# Side-chain swaps in a minibinder against the bacterial ATP synthase gamma chain

Target, the gamma chain: MANLKELRRRIKSVSSTARVTKAMQMIAAAKMRKAQQKVVDGRPYSEKIHSILSHLNFVNYNDEDFELSIHENLTGSKELCLMITPDRGLCGALVSNITRVAISNSENVEEDVVFITIGKKASSLIVRLGKNLKAQFGVSDMPEIQETLAVSKLVMDELKTGQYRSVSMIYSEFISTSIQKPVKKNLIPVEISEDEKEIPLDYIFEPDIEKLLNTLIPRYIEMEIYHGVLEATASEHSARMVSMQNATDNANELLDDLTLELNKARQQVITSELLDLVGGMIAQEG

Starting minibinder: DIEDLIRKPVKFFADWAKDSSDDDSSPTGRKLLKLLEAVKQIFRDFGDDDDDNEELLEAFKKAFK

A model of the two together, with the target as the first chain:
């Protein structure tokens, strides 16, 4: 039977823990909003690049000799897969959901998959599974574009070896505070939208459109990788916010149980003290 | 030391779970076990990371003083 002193210690410890999980929830919420803002801030640049690429690709559609230089090296059979996960847990099922997509990708492709990882959870998984890990990278809690440029450079350098047919990226796409979706996005071959089939009369047909396209493709890839990292960051902190909310709610429910138990134990002590007093009075009288 | 601030709660809840007749079939026992797992994961994350989050450190200090 827990005594009053132990019950008070348990209540104090659970209450302190609830305050920690609540603080973690609020920190995660702030980081989620900041990551979302970075996505929004980058949208005008992203839309501009997509628009230019779509326009230039449409102008060159019937040029049978034209080929993006980055695609000339897609002569191999391997897939290069960039896998993005958090460094830390406490984000619900987010890591396990990404893990499932990565394993499914490796099993559904007849060719070897070579991994590049961002985040400790991804690195640990790939090593534990004995899969082909080319490199592992880290990013800060709120990544800047400079932190992902080395990843982009490695991807492009690997393509030059001629070993690969494609590059993909696996990450958690941020849908809402409560929903993060594991996705696999194809980065290379570059897929340009066919919805922009109308050609503006003011076309910017430079003397060397091929050179312009090949200059823009590295920027496109850098942007896409950075965007995936930002999406993964928002998803991580969103999932952590929900997880910490649930932990706080659980702690508060446990506090309710312990408070009821404490009140019952206090009543039992009062009753025992009254019986001792009555017993002492009887002995004195008798 | 932040490891001490986290390690003490883990030990406290683990000892409570051992000493209690509550188990995972009772509502109180399930809540205790869920809380223990959350606290353990917080400790694991701090132990694996050199990143000192000042906001989190302040939250721990306030909660366990």

The site lay mainly along two helical stretches of the target, one including Arg10, Ser13, Val14, Thr17 and Val20, the other Asn250, Leu254 and Asp257. A target loop added Arg88, Gly89 and Leu90. All three helices of the 65-residue binder touched the site.

Every structure and binding effect described here was computed, and none was measured. Each trial was compared with the baseline, the best design up to that point. Swaps always refer to binder residues.

## Trial 1: threonine 28 to glutamine

Taken alone, the threonine 28 to glutamine variant was predicted to bind about as tightly as the baseline. In binder helix 2, Thr28 had hydrogen-bonded to the target's Asp257, whereas the longer glutamine rested against Leu254. One contact apparently made up for the other, and threonine was kept.

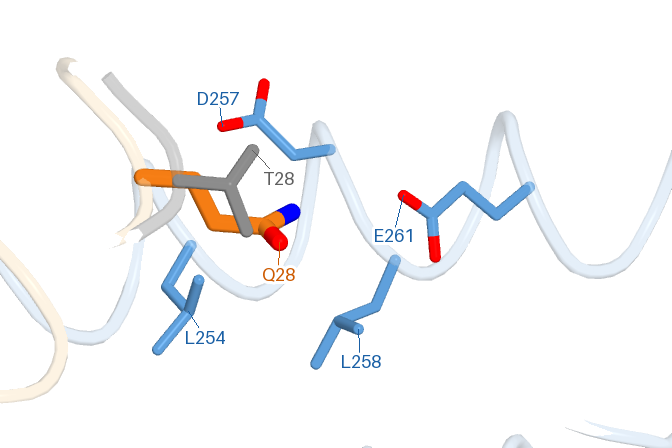
Threonine 28 (gray) to glutamine (orange), with target residues Leu254, Asp257, Leu258 and Glu261 in blue. Each close-up shows one of several predicted models, with close polar atoms joined by dashes; the text follows the consensus of the predictions, so the two can differ.

## Trial 2: tryptophan 16 to tyrosine

As a result of changing tryptophan 16 to tyrosine, predicted affinity decreased. Trp16, in helix 1, had bridged both target stretches through Arg10, Val14, Leu254 and Leu258. The variant could not be placed reliably, perhaps because a smaller, more polar ring covered this largely hydrophobic patch poorly. Tryptophan stayed.

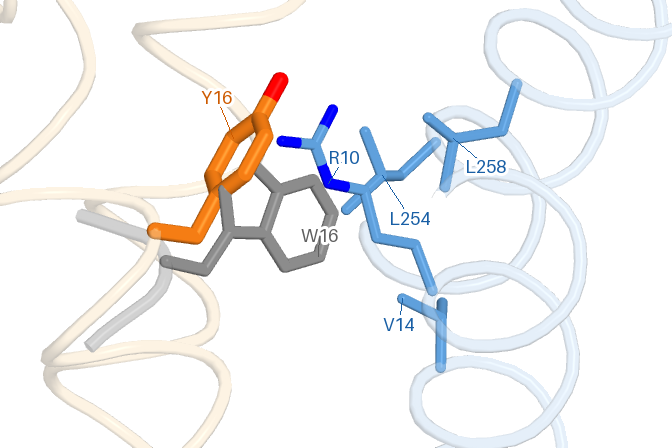
Tryptophan 16 to tyrosine, beside target Arg10, Val14, Leu254 and Leu258.

## Trial 3: alanine 63 to methionine

For this binder, alanine 63 to methionine hindered binding in the model. Near the end of helix 3, Ala63 had touched the target's Ser16 and made backbone hydrogen bonds with Ser16 and Arg19. No dependable binding position emerged with methionine, which may have been hard to accommodate in this setting. The swap was dropped.

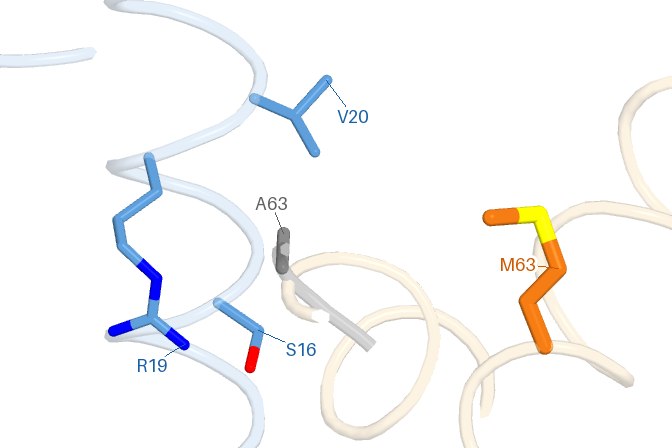
Alanine 63 to methionine, laid onto the earlier design's pose, with target Ser16, Arg19 and Val20.

## Trial 4: phenylalanine 60 to alanine

With phenylalanine 60 changed to alanine, predicted binding was preserved. Phe60, in helix 3, had lain against the target's Val20, while alanine made no lasting contact. Elsewhere, binder Glu55 gained a salt bridge to the target's Lys31, and the binder's own Lys31 lost a backbone hydrogen bond to target Asn250. The ring seemed dispensable, but the baseline stood.

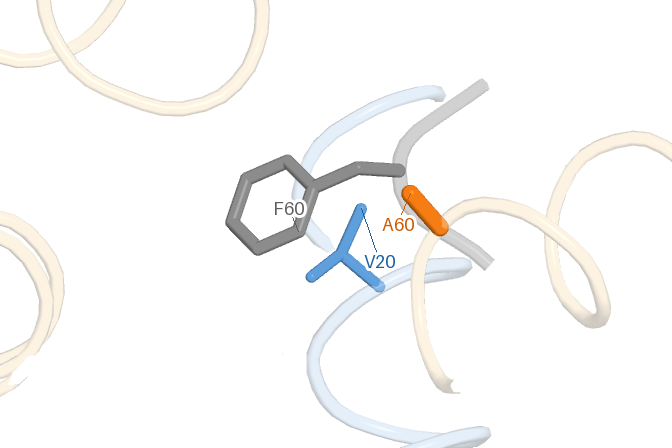
Phenylalanine 60 to alanine, next to target Val20.

## Trial 5: phenylalanine 12 to tryptophan

Modelled engagement of the target by the phenylalanine 12 to tryptophan variant waned. Phe12, in helix 1, had fitted against the target's Arg9, Arg10 and Ser13. The variant's placement was uncertain, possibly because the larger ring did not fit there. Phenylalanine remained.

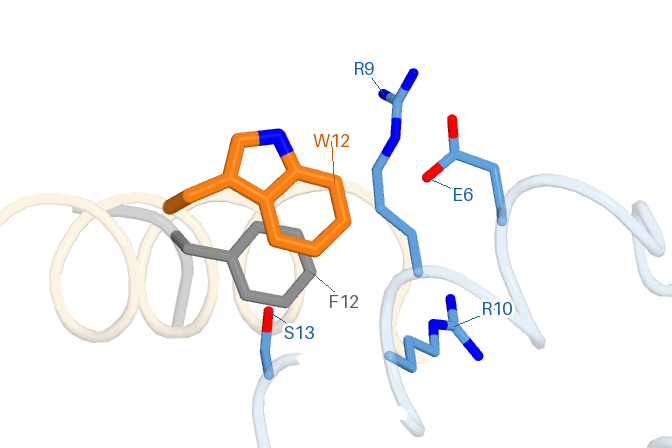
Phenylalanine 12 to tryptophan, with target Glu6, Arg9, Arg10 and Ser13.

## Trial 6: phenylalanine 13 to tyrosine

Taken alone, the phenylalanine 13 to tyrosine variant was predicted to bind far more tightly than the baseline. Phe13, in helix 1, had simply lain against the target's Ser13, Val14 and Thr17. Tyrosine still touched Ser13 and Val14, and added hydrogen bonds to their backbone and to the Ser13 and Thr17 side chains. The hydroxyl presumably satisfied polar groups that phenylalanine could only cover. Binder Phe46 also reached target Leu90, and this design became the baseline.

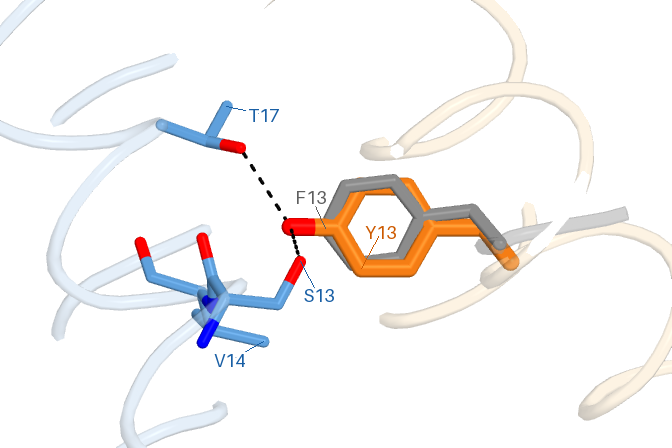
Phenylalanine 13 to tyrosine, against target Ser13, Val14 and Thr17.

## Trial 7: glutamine 41 to leucine

Changing glutamine 41 to leucine lowered the computed affinity. Gln41, in helix 2, had leaned on Leu90 in the target loop, which leucine only grazed. Although a hydrophobic side chain might suit such a partner, the shorter, branched leucine apparently lacked the reach. Glutamine was retained.

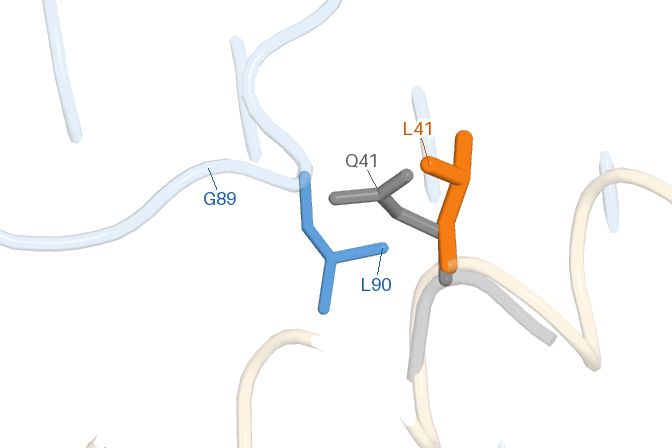
Glutamine 41 to leucine, near target Gly89 and Leu90.

## Trial 8: tyrosine 13 to tryptophan

For this binder, tyrosine 13 to tryptophan was predicted to be roughly binding-neutral. Tryptophan kept a hydrogen bond to the target's Ser13 and covered Val14 and Thr17, but lost tyrosine's other hydrogen bonds. The binder shifted, bringing its Ile2, Glu3 and Leu5 onto the target while its Thr28 and Lys31 lost hydrogen bonds. These changes may have balanced out, and tyrosine stayed.

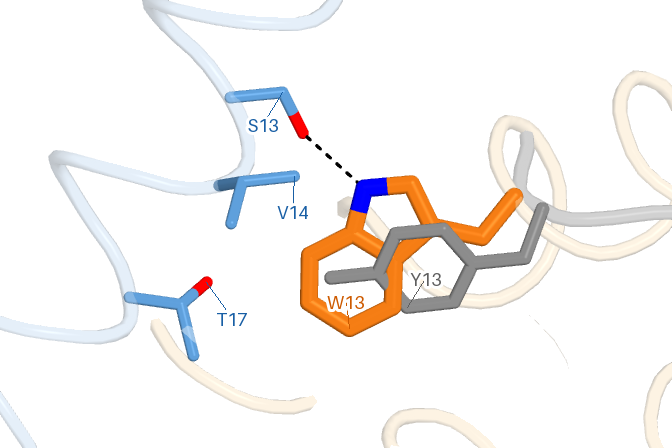
Tyrosine 13 to tryptophan, with the old binder laid onto the new pose beside target Ser13, Val14 and Thr17.

## Trial 9: lysine 31 to isoleucine and glutamate 55 to leucine

With lysine 31 changed to isoleucine and glutamate 55 to leucine, predicted binding was greatly diminished. Binder Lys31, in helix 2, had formed a salt bridge with target Asp257 and touched Asn250, Glu253 and Leu254. Glu55, in helix 3, had paired with the target's Lys31 and touched Ile27. The variant had no reliable placement. Losing the charge pairs was a plausible cause, but the swaps were not tested separately, and both were discarded.

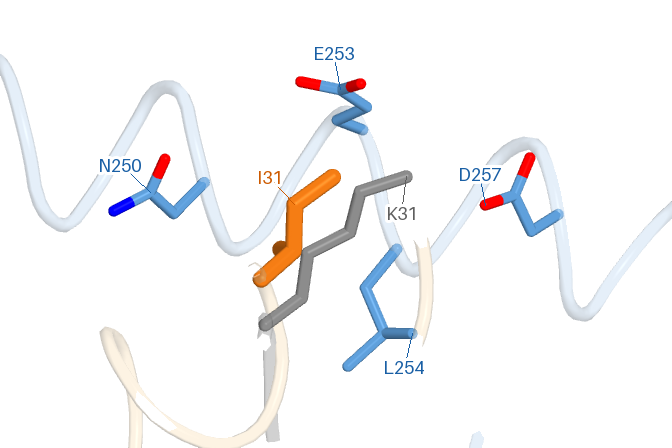
Lysine 31 to isoleucine, with target Asn250, Glu253, Leu254 and Asp257.

## Trial 10: threonine 28 to tryptophan and aspartate 52 to glutamate

Modelled engagement fell sharply when threonine 28 became tryptophan and aspartate 52 became glutamate. Trp28 traded threonine's hydrogen bond for contact with the target's Leu254, Asp257, Leu258 and Glu261. Glu52, in helix 3, lost aspartate's salt bridge to target Arg88 despite keeping its charge. The binder shifted, and its Tyr13 and Phe46 lost contacts. Either swap could have been responsible, and neither was kept.

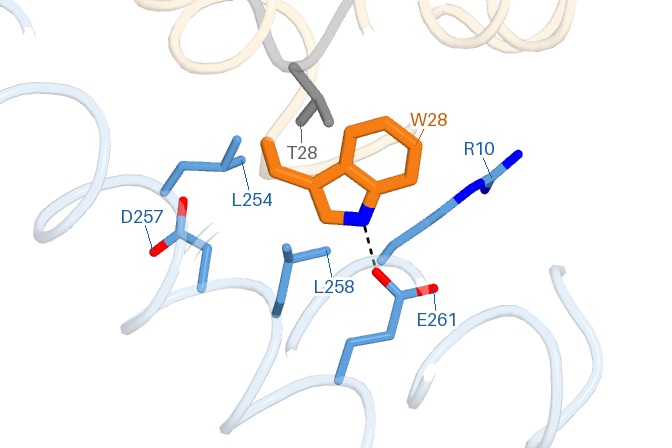
Threonine 28 to tryptophan, with target Arg10, Leu254, Asp257, Leu258 and Glu261.

## Trial 11: tyrosine 13 to histidine

Taken alone, the tyrosine 13 to histidine variant was expected to bind far less tightly than the baseline. Tyrosine had hydrogen-bonded to the target's Ser13, Val14 and Thr17, whereas the variant could not be positioned with confidence. Histidine can also form hydrogen bonds, so its smaller, more polar ring probably lacked the reach or hydrophobic surface of tyrosine and tryptophan. It was rejected.

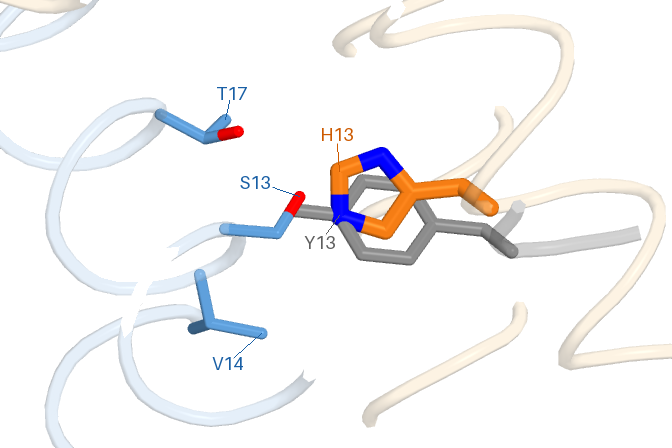
Tyrosine 13 to histidine, facing target Ser13, Val14 and Thr17.

## Trial 12: tyrosine 13 to histidine and phenylalanine 60 to leucine

As a result of changing tyrosine 13 to histidine and phenylalanine 60 to leucine, predicted affinity decreased steeply. The original rings had met the target around Ser13 and Val20, respectively, but the variant's placement was unresolved. Histidine alone had caused a large loss, so little could be learned about leucine. The baseline was unchanged.

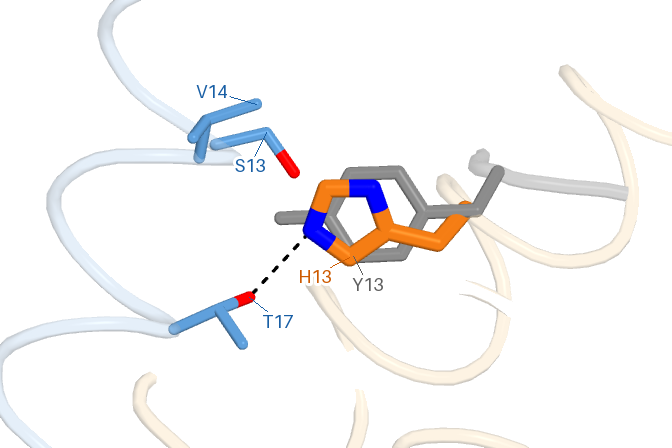
Tyrosine 13 to histidine in the double variant, with target Ser13, Val14 and Thr17.

## Trial 13: leucine 35 to methionine and glutamate 58 to leucine

Together, leucine 35 to methionine and glutamate 58 to leucine severely hindered modelled binding. Leu35, in helix 2, had touched the target's Val14 and Thr17; methionine left Val14 and reached Asn250 and Ala251. In helix 3, leucine lost Glu58's marginal contact with target Ile27. Binder Tyr13 also lost its packing against target Ser13 and its hydrogen bond to that side chain, which may have mattered. The swaps could not be judged individually, and both were dropped.

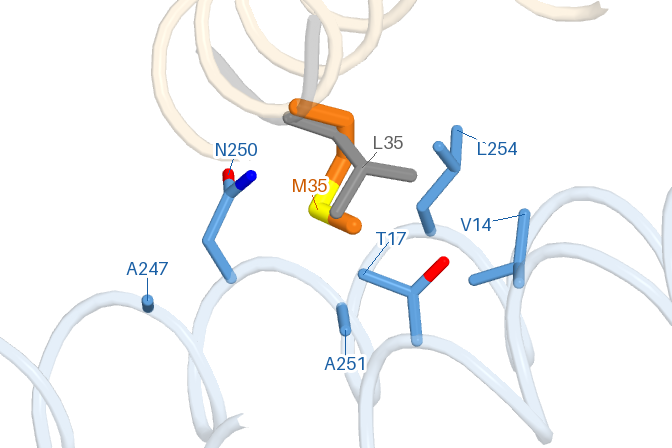
Leucine 35 to methionine, among target Val14, Thr17, Ala247, Asn250, Ala251 and Leu254.

## Trial 14: alanine 63 to methionine and phenylalanine 64 to glutamate

With alanine 63 changed to methionine and phenylalanine 64 to glutamate, predicted binding was enhanced. Ala63 had no persistent contact in this baseline, whereas methionine stretched across the target's Arg19, Lys22, Ala23 and Met26. Phe64 had touched Arg19, but glutamate found no steady partner. Methionine had been unfavorable in trial 3, so its effect may have depended on Glu64, on Tyr13, or on both. The pair entered the baseline.

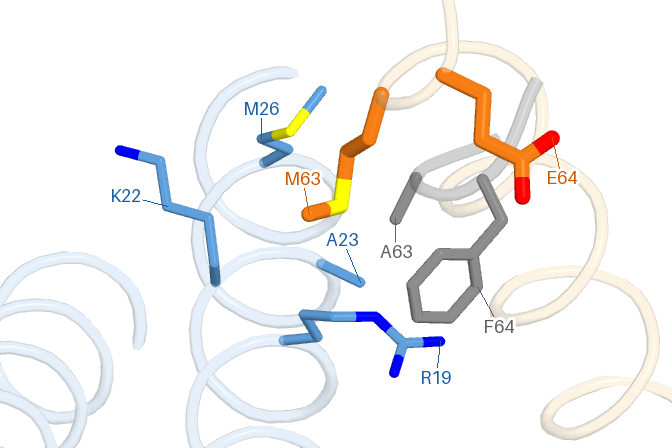
Alanine 63 to methionine and phenylalanine 64 to glutamate, with target Arg19, Lys22, Ala23 and Met26.

## Trial 15: phenylalanine 60 to leucine

Modelled engagement of the target by the phenylalanine 60 to leucine variant intensified. Phe60 had by now lain against the target's Arg19, Val20 and Ala23, and leucine kept Arg19 and Ala23. Those contacts did not explain the gain, although a smaller side chain may have let helix 3 settle better. The swap was carried forward.

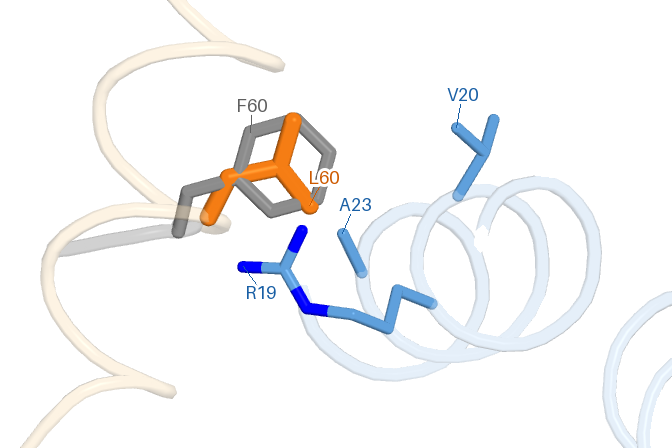
Phenylalanine 60 to leucine, beside target Arg19, Val20 and Ala23.

## The resulting design

The best design overall: DIEDLIRKPVKFYADWAKDSSDDDSSPTGRKLLKLLEAVKQIFRDFGDDDDDNEELLEALKKMEK

It differed from the start at Tyr13, Leu60, Met63 and Glu64, and was predicted to bind far better. In its confidently modelled interface, Glu64 formed a salt bridge with the target's Arg19.

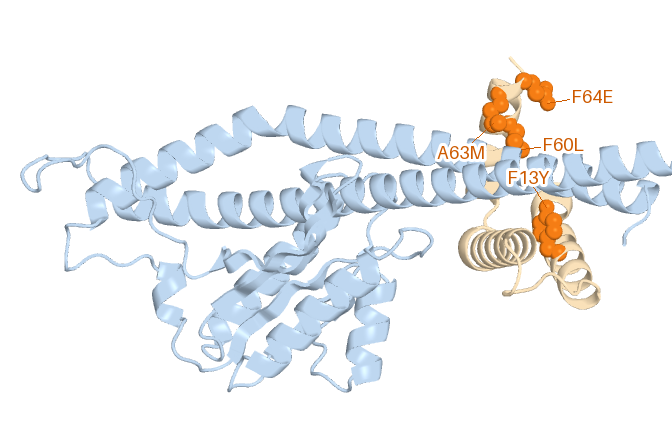
The final complex, with the target in pale blue, the binder in pale orange and the changed side chains as orange spheres.

## What this target wants from a binder

In binder helix 1, the predictions favored a large aromatic able to donate a hydrogen bond at position 13, facing target Ser13, Val14 and Thr17. Tyrosine or tryptophan served, while phenylalanine and histidine fared far worse. Tryptophan was preferred to tyrosine at 16, and phenylalanine to tryptophan at 12.

In helix 2, glutamine was preferred to leucine at 41, and position 28 accepted threonine or glutamine. On evidence from paired swaps only, the predictions favored keeping Leu35 and the salt bridges from binder Lys31, Asp52 and Glu55 to target Asp257, Arg88 and Lys31, respectively.

At the end of helix 3, they favored Leu60 and Met63 along the target surface from Arg19 to Met26, with Glu64 alongside. Met63 helped only in that later context and was a swap to avoid on its own in the starting design.